User: The target is a heavy-metal-associated domain-containing protein from Geothrix.

Target sequence: MSSSITLSVPTMTCGHCVSTIRKALLGLGLAEARIDLKAKEVRIAAPASAVPGVLAALSAEGYPATTL

Starting nanobody, numbered sequentially: EVQLVESGGGLVQPGGSLRLSCAASGFTIKYANMAWFRQAPGKEREGVSGIPVLVRRTYYADSVKGRFTISSDNAKNTVYLQMNSLRPEDTAVYYCARGRPGVEASDDEADYAYWGKGTLVTVSS

Backbone model:
Amino acid sequence: MSSSITLSVPTMTCGHCVSTIRKALLGLGLAEARIDLKAKEVRIAAPASAVPGVLAALSAEGYPATTL
Amino acid sequence: EVQLVESGGGLVQPGGSLRLSCAASGFTIKYANMAWFRQAPGKEREGVSGIPVLVRRTYYADSVKGRFTISSDNAKNTVYLQMNSLRPEDTAVYYCARGRPGVEASDDEADYAYWGKGTLVTVSS
């Protein structure tokens, strides 16, 4: 069961950051993720059990995130 | 040295069941899009089922829905395809594939970078 989860990504500061984050999320199966550069937030629809893995994947790309 | 090794193919009667395994090495399947494709003699290779392992949003071709189930076991680094209610038209070589990094899961073989050698499934009347 998927739920809407919002992540805070404070290091997402530019359009290149957005592209990198989007590609990482696509490779995880999160094609419908919404990325808000201004708010530095990413909204995903994923099972709660997947969230630690998403955070780990973003951190590995240089974008540590926390759930809101 | 990414490797994908399929096993579990064989000869089975119509209505029977088989379970295919795809043992992966050289990467962890946890962060990958994994898929099964098949190619029947004289036909193009077609997507059967896929799983982005982390989020587990599975995909099935219409022809196999309700009969086939894809699953994964991160501890064994292995993807499975449980095939039930087999029909002669399921006869094919079945291939395991790993999606290209940063590419969405799909039924398009161009989106997959690594392939196993395949395992033959024959459903004999």
């Amino acid at each position: 069961m998927s739920s809407s989860i919002t992540l805070s990504v404070p290091t997402m500061t530019c359009g290149h950051c957005v592209s990198t984050i989007r590609k990482a999320l696509l490779g995880l199966g999160l094609a419908e993720a919404r990325i808000d550069l201004k708010a530095k937030e990413v909204r995903i629809a994923a099972p709660a059990s997947a969230v630690p893995g998403v955070l780990a994947a973003l951190s590995a790309e240089g974008y540590p995130a926390t759930t809101l | 040295e990414v490797q994908l090794v399929e096993s579990g193919g064989g000869l089975v009667q119509p209505g029977g069941s088989l379970r295919l395994s795809c043992a992966a090495s050289g990467f962890t399947i946890k962060y990958a899009n994994m898929a099964w494709f098949r190619q029947a003699p004289g036909k193009e290779r077609e997507g059967v089922s896929g799983i982005p392992v982390l989020v587990r949003r599975t995909y099935y071709a219409d022809s196999v829905k309700g009969r086939f189930t894809i699953s994964s076991d991160n501890a064994k680094n292995t993807v499975y395809l449980q095939m039930n209610s087999l029909r002669p038209e399921d006869t094919a070589v079945y291939y395991c594939a790993r999606g290209r990094p940063g590419v969405e899961a799909s039924d398009d073989e161009a989106d997959y970078a690594y392939w196993g050698k395949g395992t033959l499934v024959t459903v004999s009347s």

Advisor: All structures and binding effects discussed here come from computational prediction, not laboratory measurement.

User: In the binder's CDR2, P52 rests against target G29, V55 against G29 and L30, and R57 hydrogen-bonds to the backbones of target G29 and A45. How is binding affected by P to A at position 52, V to I at 55 and R to K at 57?

Advisor: Very positively, in the prediction, so this variant becomes the parent. A52 only grazes target L28 and G29, I55 keeps valine's partners, and K57 retains the G29 bond. Isoleucine's extra carbon may cover the target's G29–L30 loop better, but no substitution can be credited individually.

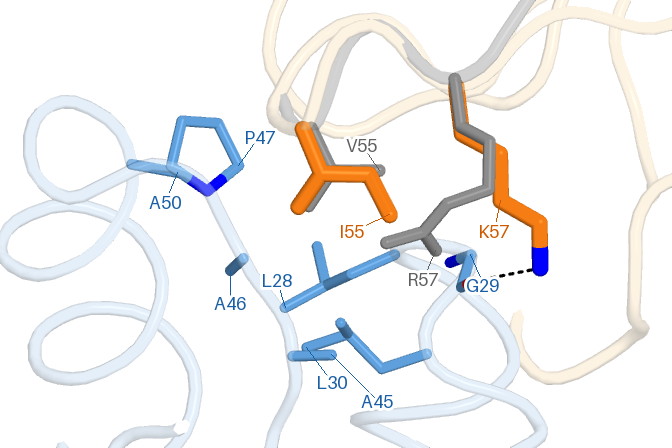
V to I at 55 and R to K at 57 near target G29, L30 and A45, with old side chains gray, new ones orange and target residues blue. Only one of the repeated predictions is pictured each time, with dashes for its possible hydrogen bonds; the text counts only contacts that most of the models share.

User: Next come I to M at position 55 and K to L at 57, replacing both residues that hold that loop. Claim: variant and parent bind about equally. True or false?

Advisor: False; the variant is predicted to bind far worse and has no reliable placement. Leucine's side chain cannot donate lysine's hydrogen bond, and flexible methionine may fit the loop less snugly.

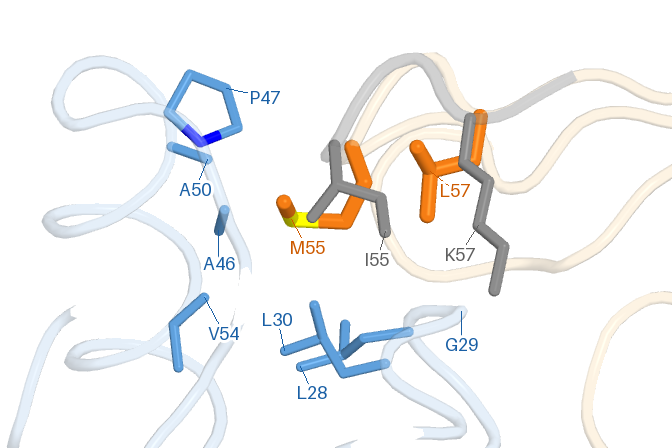
I to M at 55 and K to L at 57 beside target G29 and L30.

User: Binder N33, in CDR1, bonds to target G27's backbone, I55 lies on the loop, and G102, in CDR3, brushes target K23, L26 and G27. What happens to affinity with N to W at position 33, I to Q at 55 and G to F at 102?

Advisor: Predicted affinity falls sharply, and the docking becomes uncertain. Two large rings may crowd the target helix, while glutamine puts a polar group on a hydrophobic contact.

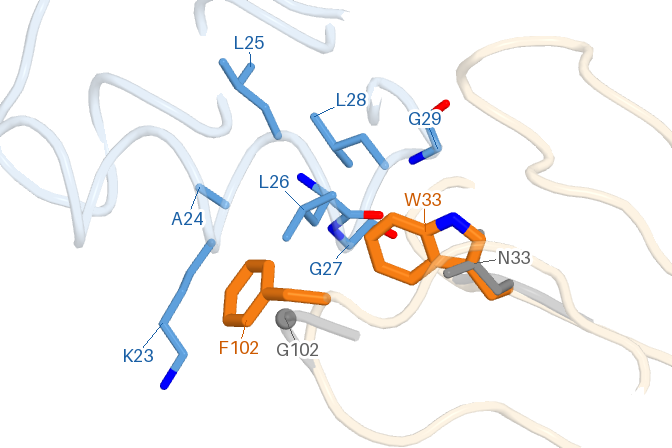
G to F at 102 and N to W at 33, overlaid on the parent's pose near target K23, L26 and G27.

User: What do I to V at position 55 and E to R at 104 do to the strength of the complex? The binder's I55 covers the loop, and E104, in CDR3, leans on target A31.

Advisor: They weaken it in the model. V55 still meets target G29 and L30, while R104 only skims L26 and A31. Either the smaller side chain or the charge reversal could be responsible.

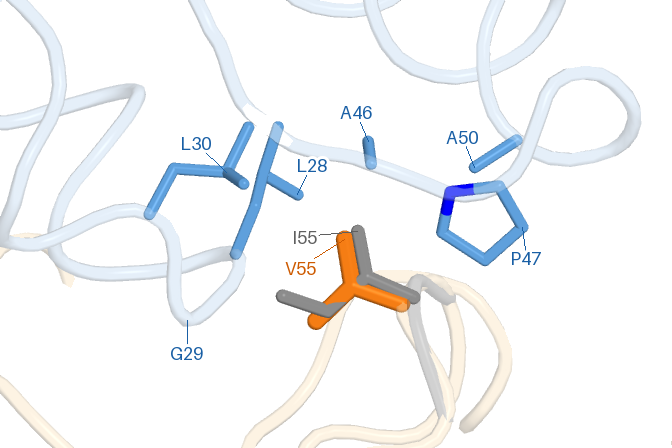
I to V at 55 beside target G29 and L30.

User: Binder A105, in CDR3, has no lasting contact with the target. How is binding affected by A to L at position 105?

Advisor: Positively, by prediction, and the substitution is carried forward. L105 just reaches target L26. Elsewhere, binder R56 gains a hydrogen bond to target S49, and N33 loses its bond to G27. So light a touch hardly explains the gain; leucine may instead shift how the binder sits.

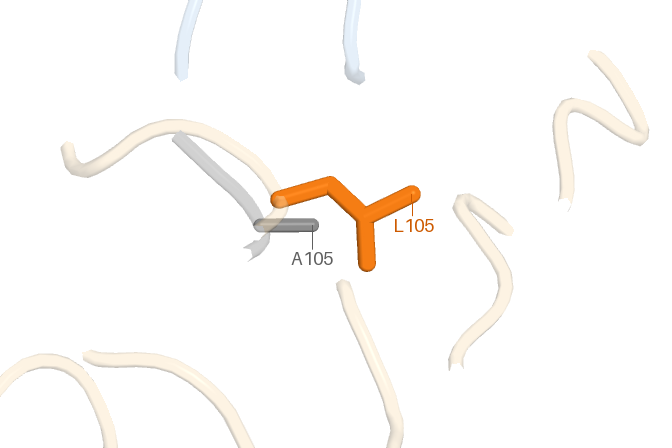
A to L at 105, with no target residue close enough to draw.

User: Binder N33 now only brushes target L26 through G29, and R56 bonds to S49. Claim: with N to L at position 33 and R to E at 56, the variant binds about as well as the parent. True or false?

Advisor: True, the predictions are about equal, and the parent stays. L33 settles against target G27, while E56 makes no consistent contact. New packing may offset the lost bond, or neither may matter much.

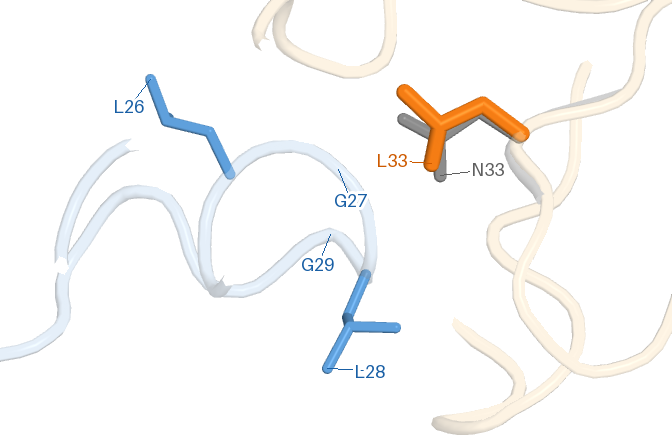
N to L at 33 beside target L26 through G29.

User: Binder Y31, in CDR1, lies against target L28 and G53, and I55 against G29 and L30. What happens to affinity with Y to L at position 31 and I to V at 55?

Advisor: Computed affinity falls. L31 keeps target L28 but loses G53, V55 keeps its partners, and binder K57 loses its G29 bond. A flat ring probably spans the two target helices better than leucine. Valine is also suspect, having now appeared in two weaker variants.

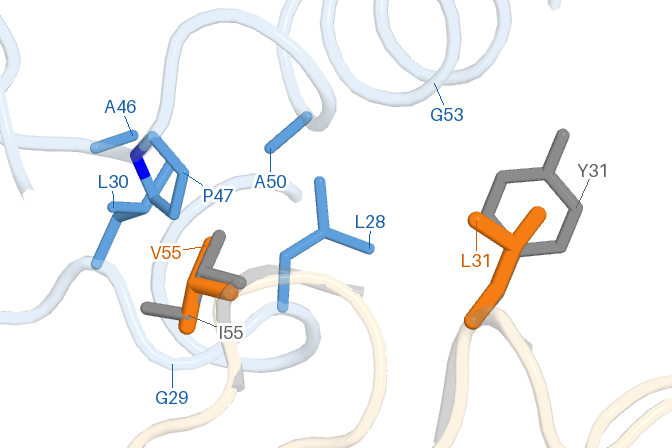
I to V at 55 and Y to L at 31 near target L28, G29, L30 and G53.

User: Binder L54, in CDR2, nestles among target L28, A50, G53 and V54. Y31 shares L28 and G53, and E104 touches A31. What do Y to N at position 31, L to Q at 54 and E to V at 104 do to the complex?

Advisor: They are predicted to weaken it greatly, leaving no trustworthy pose. Asparagine and glutamine bring amides to a nonpolar patch with few hydrogen-bond partners, a likely cost, though valine's role is unresolved.

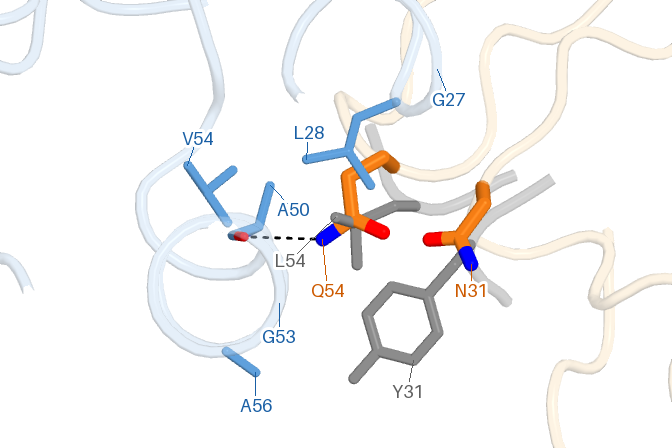
L to Q at 54 and Y to N at 31 near target L28, A50, G53 and V54.

User: How is binding affected by larger residues on that same patch, Y to W at position 31 and L to Y at 54?

Advisor: Very negatively, according to the model, which cannot place the variant with confidence. Target A50 and G53 let the binder come close to the helix backbone, so there may be little room for extra bulk.

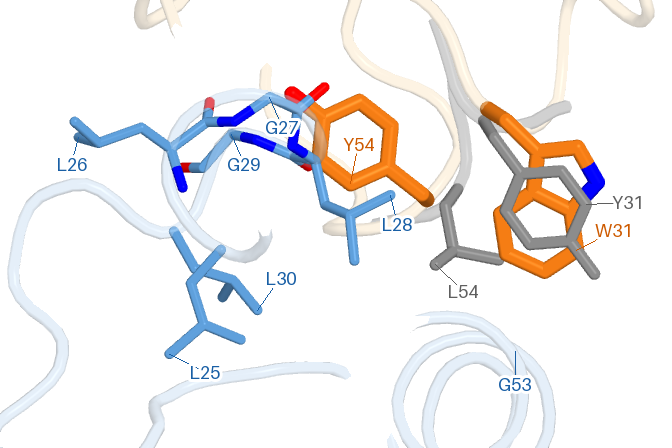
L to Y at 54 and Y to W at 31, overlaid on the parent's pose near target L28 and G53.

User: Binder R56 bonds to target S49, and V103, in CDR3, grazes L26 and G27. Claim: R to P at position 56 with V to A at 103 leaves binding about equal. True or false?

Advisor: False; predicted binding is worse. P56 has no stable contact, and A103 grazes the same residues. Binder N33 gains a bond to target L26's backbone, but L54 loses target A50, I55 loses G29 and E104 loses A31. Losing the S49 bond was tolerated earlier, so proline may be distorting CDR2.

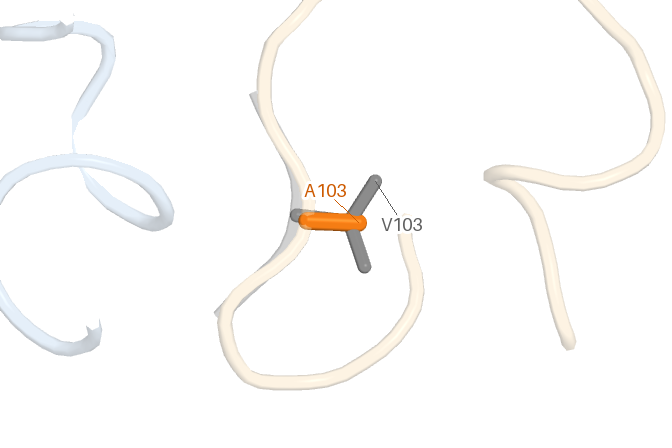
V to A at 103, with no target residue near enough to show.

User: What happens to affinity with L to Q at position 54 and I to V at 55, the binder residues on the nonpolar patch and the loop?

Advisor: It is expected to drop steeply, and no dependable pose emerges. Earlier variants with V55 still docked, so the likelier cause is burying glutamine's polar end.

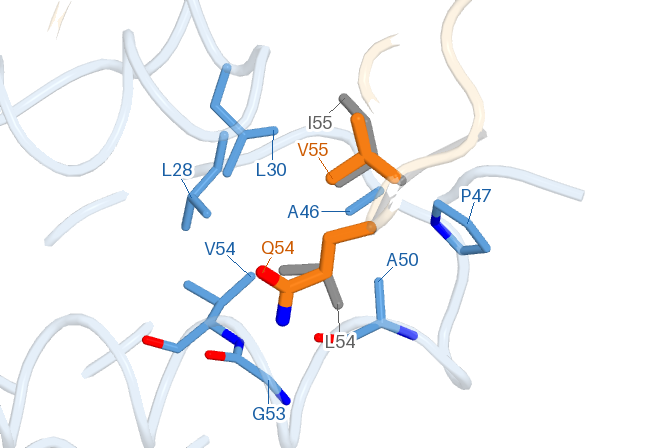
L to Q at 54 and I to V at 55, overlaid on the parent's pose near target L28, L30, A50 and V54.

User: Binder L54 fills the patch, P101 has no persistent target contact, and G102 skims the helix around target L26. What do L to F at position 54, P to A at 101 and G to R at 102 do to the complex?

Advisor: They weaken it severely in the prediction, and its geometry is uncertain. Phenylalanine may be too large, but replacing proline and glycine could also reshape CDR3.

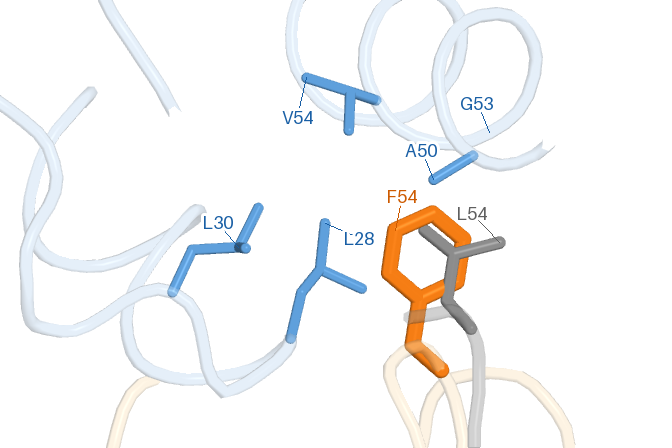
L to F at 54 among target L28, A50, G53 and V54.

User: How is binding affected by I to L at position 55 alone, where the binder meets target G29 and L30?

Advisor: The predicted effect is strongly negative, with no convincing placement. The two residues are isomers, so shape probably matters: isoleucine branches next to the backbone, leucine one carbon farther out.

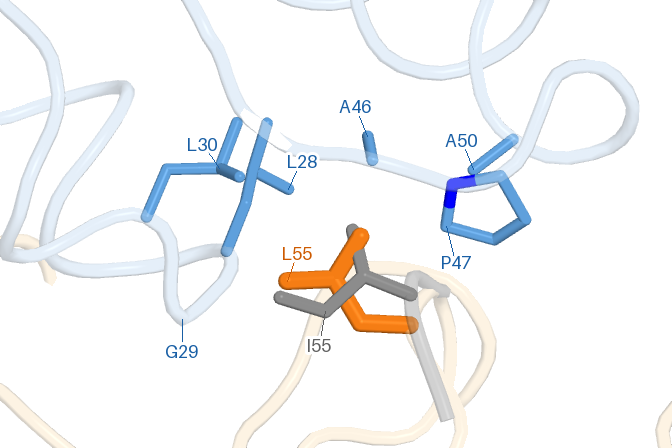
I to L at 55 beside target G29 and L30.

User: Binder E104 rests on target A31. Claim: the variant with E to W at position 104 binds about as well as the parent. True or false?

Advisor: False; it is modelled as far worse and lacks a reliable pose. A rigid, bulky ring may not fit where a flexible polar chain does.

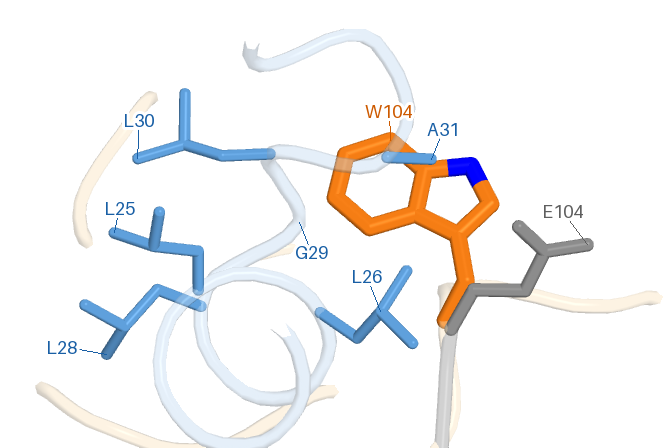
E to W at 104, overlaid on the parent's pose near target L26 and A31.

User: Binder Y31 meets target L28 and G53, N33 brushes L26 through G29, and I55 covers the loop. What happens to affinity with Y to F at position 31, N to Y at 33 and I to T at 55?

Advisor: Predicted affinity plunges, and the binder's position is unclear. Threonine keeps the branching but is smaller and polar, and tyrosine may crowd the helix. Phenylalanine's own effect cannot be separated out.

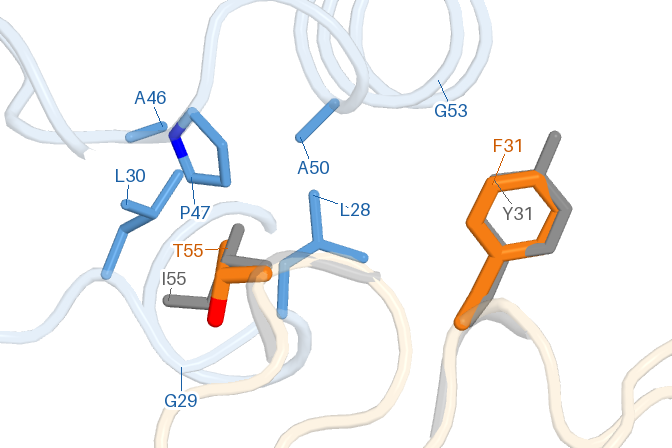
Y to F at 31 and I to T at 55, overlaid on the parent's pose near target L28, G29, L30 and G53.

User: What does L to A at position 54 do to the complex? That leucine contacts target L28, A50, G53 and V54.

Advisor: It weakens the modelled complex drastically, with no credible docking. This lone substitution suggests that leucine is an anchor, with alanine too short to fill its space.

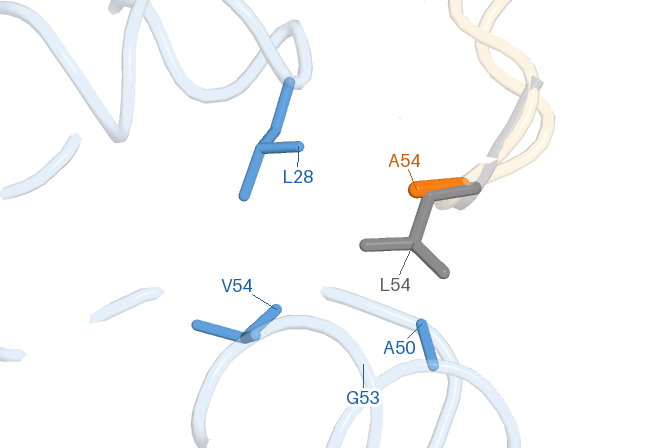
L to A at 54, overlaid on the parent's pose near target L28, A50, G53 and V54.

User: How is binding affected by Y to F at position 31 and E to R at 104? The tyrosine lies on target L28 and G53, the glutamate on A31.

Advisor: Positively, in the prediction, making this the new parent. F31 keeps both partners, and R104 lightly touches target L26. Binder N33 gains a bond to L26's backbone, while K57 loses its G29 bond. Dropping the hydroxyl may suit the nonpolar patch, though neither substitution is isolated. Both appeared earlier in weaker variants, perhaps held back by accompanying changes such as those at 55.

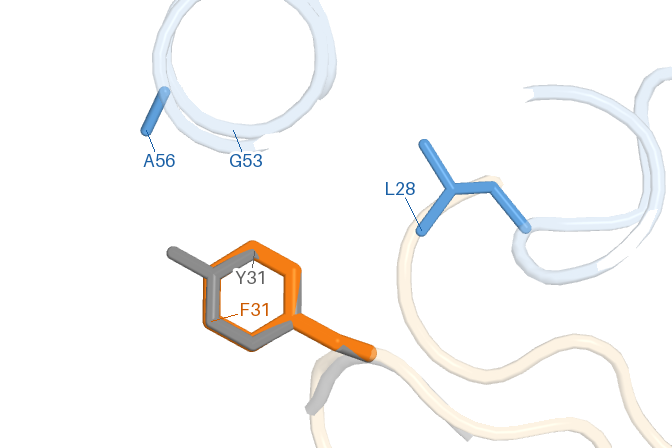
Y to F at 31 beside target L28 and G53.

User: Which design is best overall, and what does this target want?

Advisor: That last variant, with a confidently modelled interface and far better predicted binding than the start. It carries F31, A52, I55, K57, R104 and L105.

Final sequence: EVQLVESGGGLVQPGGSLRLSCAASGFTIKFANMAWFRQAPGKEREGVSGIAVLIRKTYYADSVKGRFTISSDNAKNTVYLQMNSLRPEDTAVYYCARGRPGVRLSDDEADYAYWGKGTLVTVSS

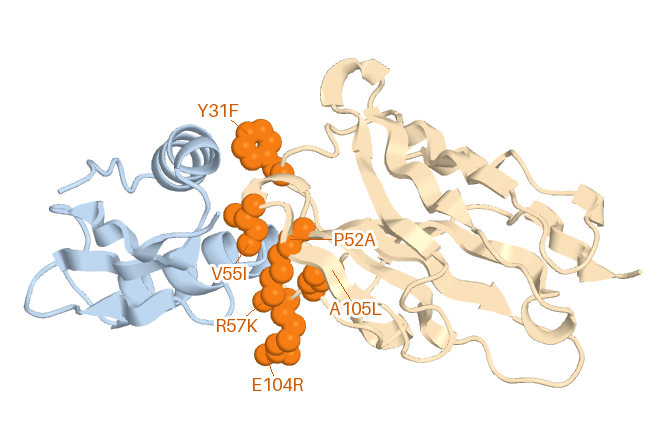
The final complex, with the target pale blue, the binder pale orange and side chains that differ from the start as orange spheres.

The predictions favor a closely fitted hydrophobic core on the binder: leucine at 54 against target L28, A50, G53 and V54, isoleucine at 55 on G29 and L30, and a phenyl ring at 31 across L28 and G53. At the edge, binder N33 bonds to the target backbone, though leucine is tolerated there alongside E56. Leucine at 105 helps, perhaps indirectly, and the hydrogen bonds from 56 and 57 appear dispensable.

The predictions disfavor alanine at 54, leucine at 55 and tryptophan at 104, each tested alone. Combined substitutions also argue against polar residues in the core, rings at 33 or 54, bulk at 102 and proline at 56.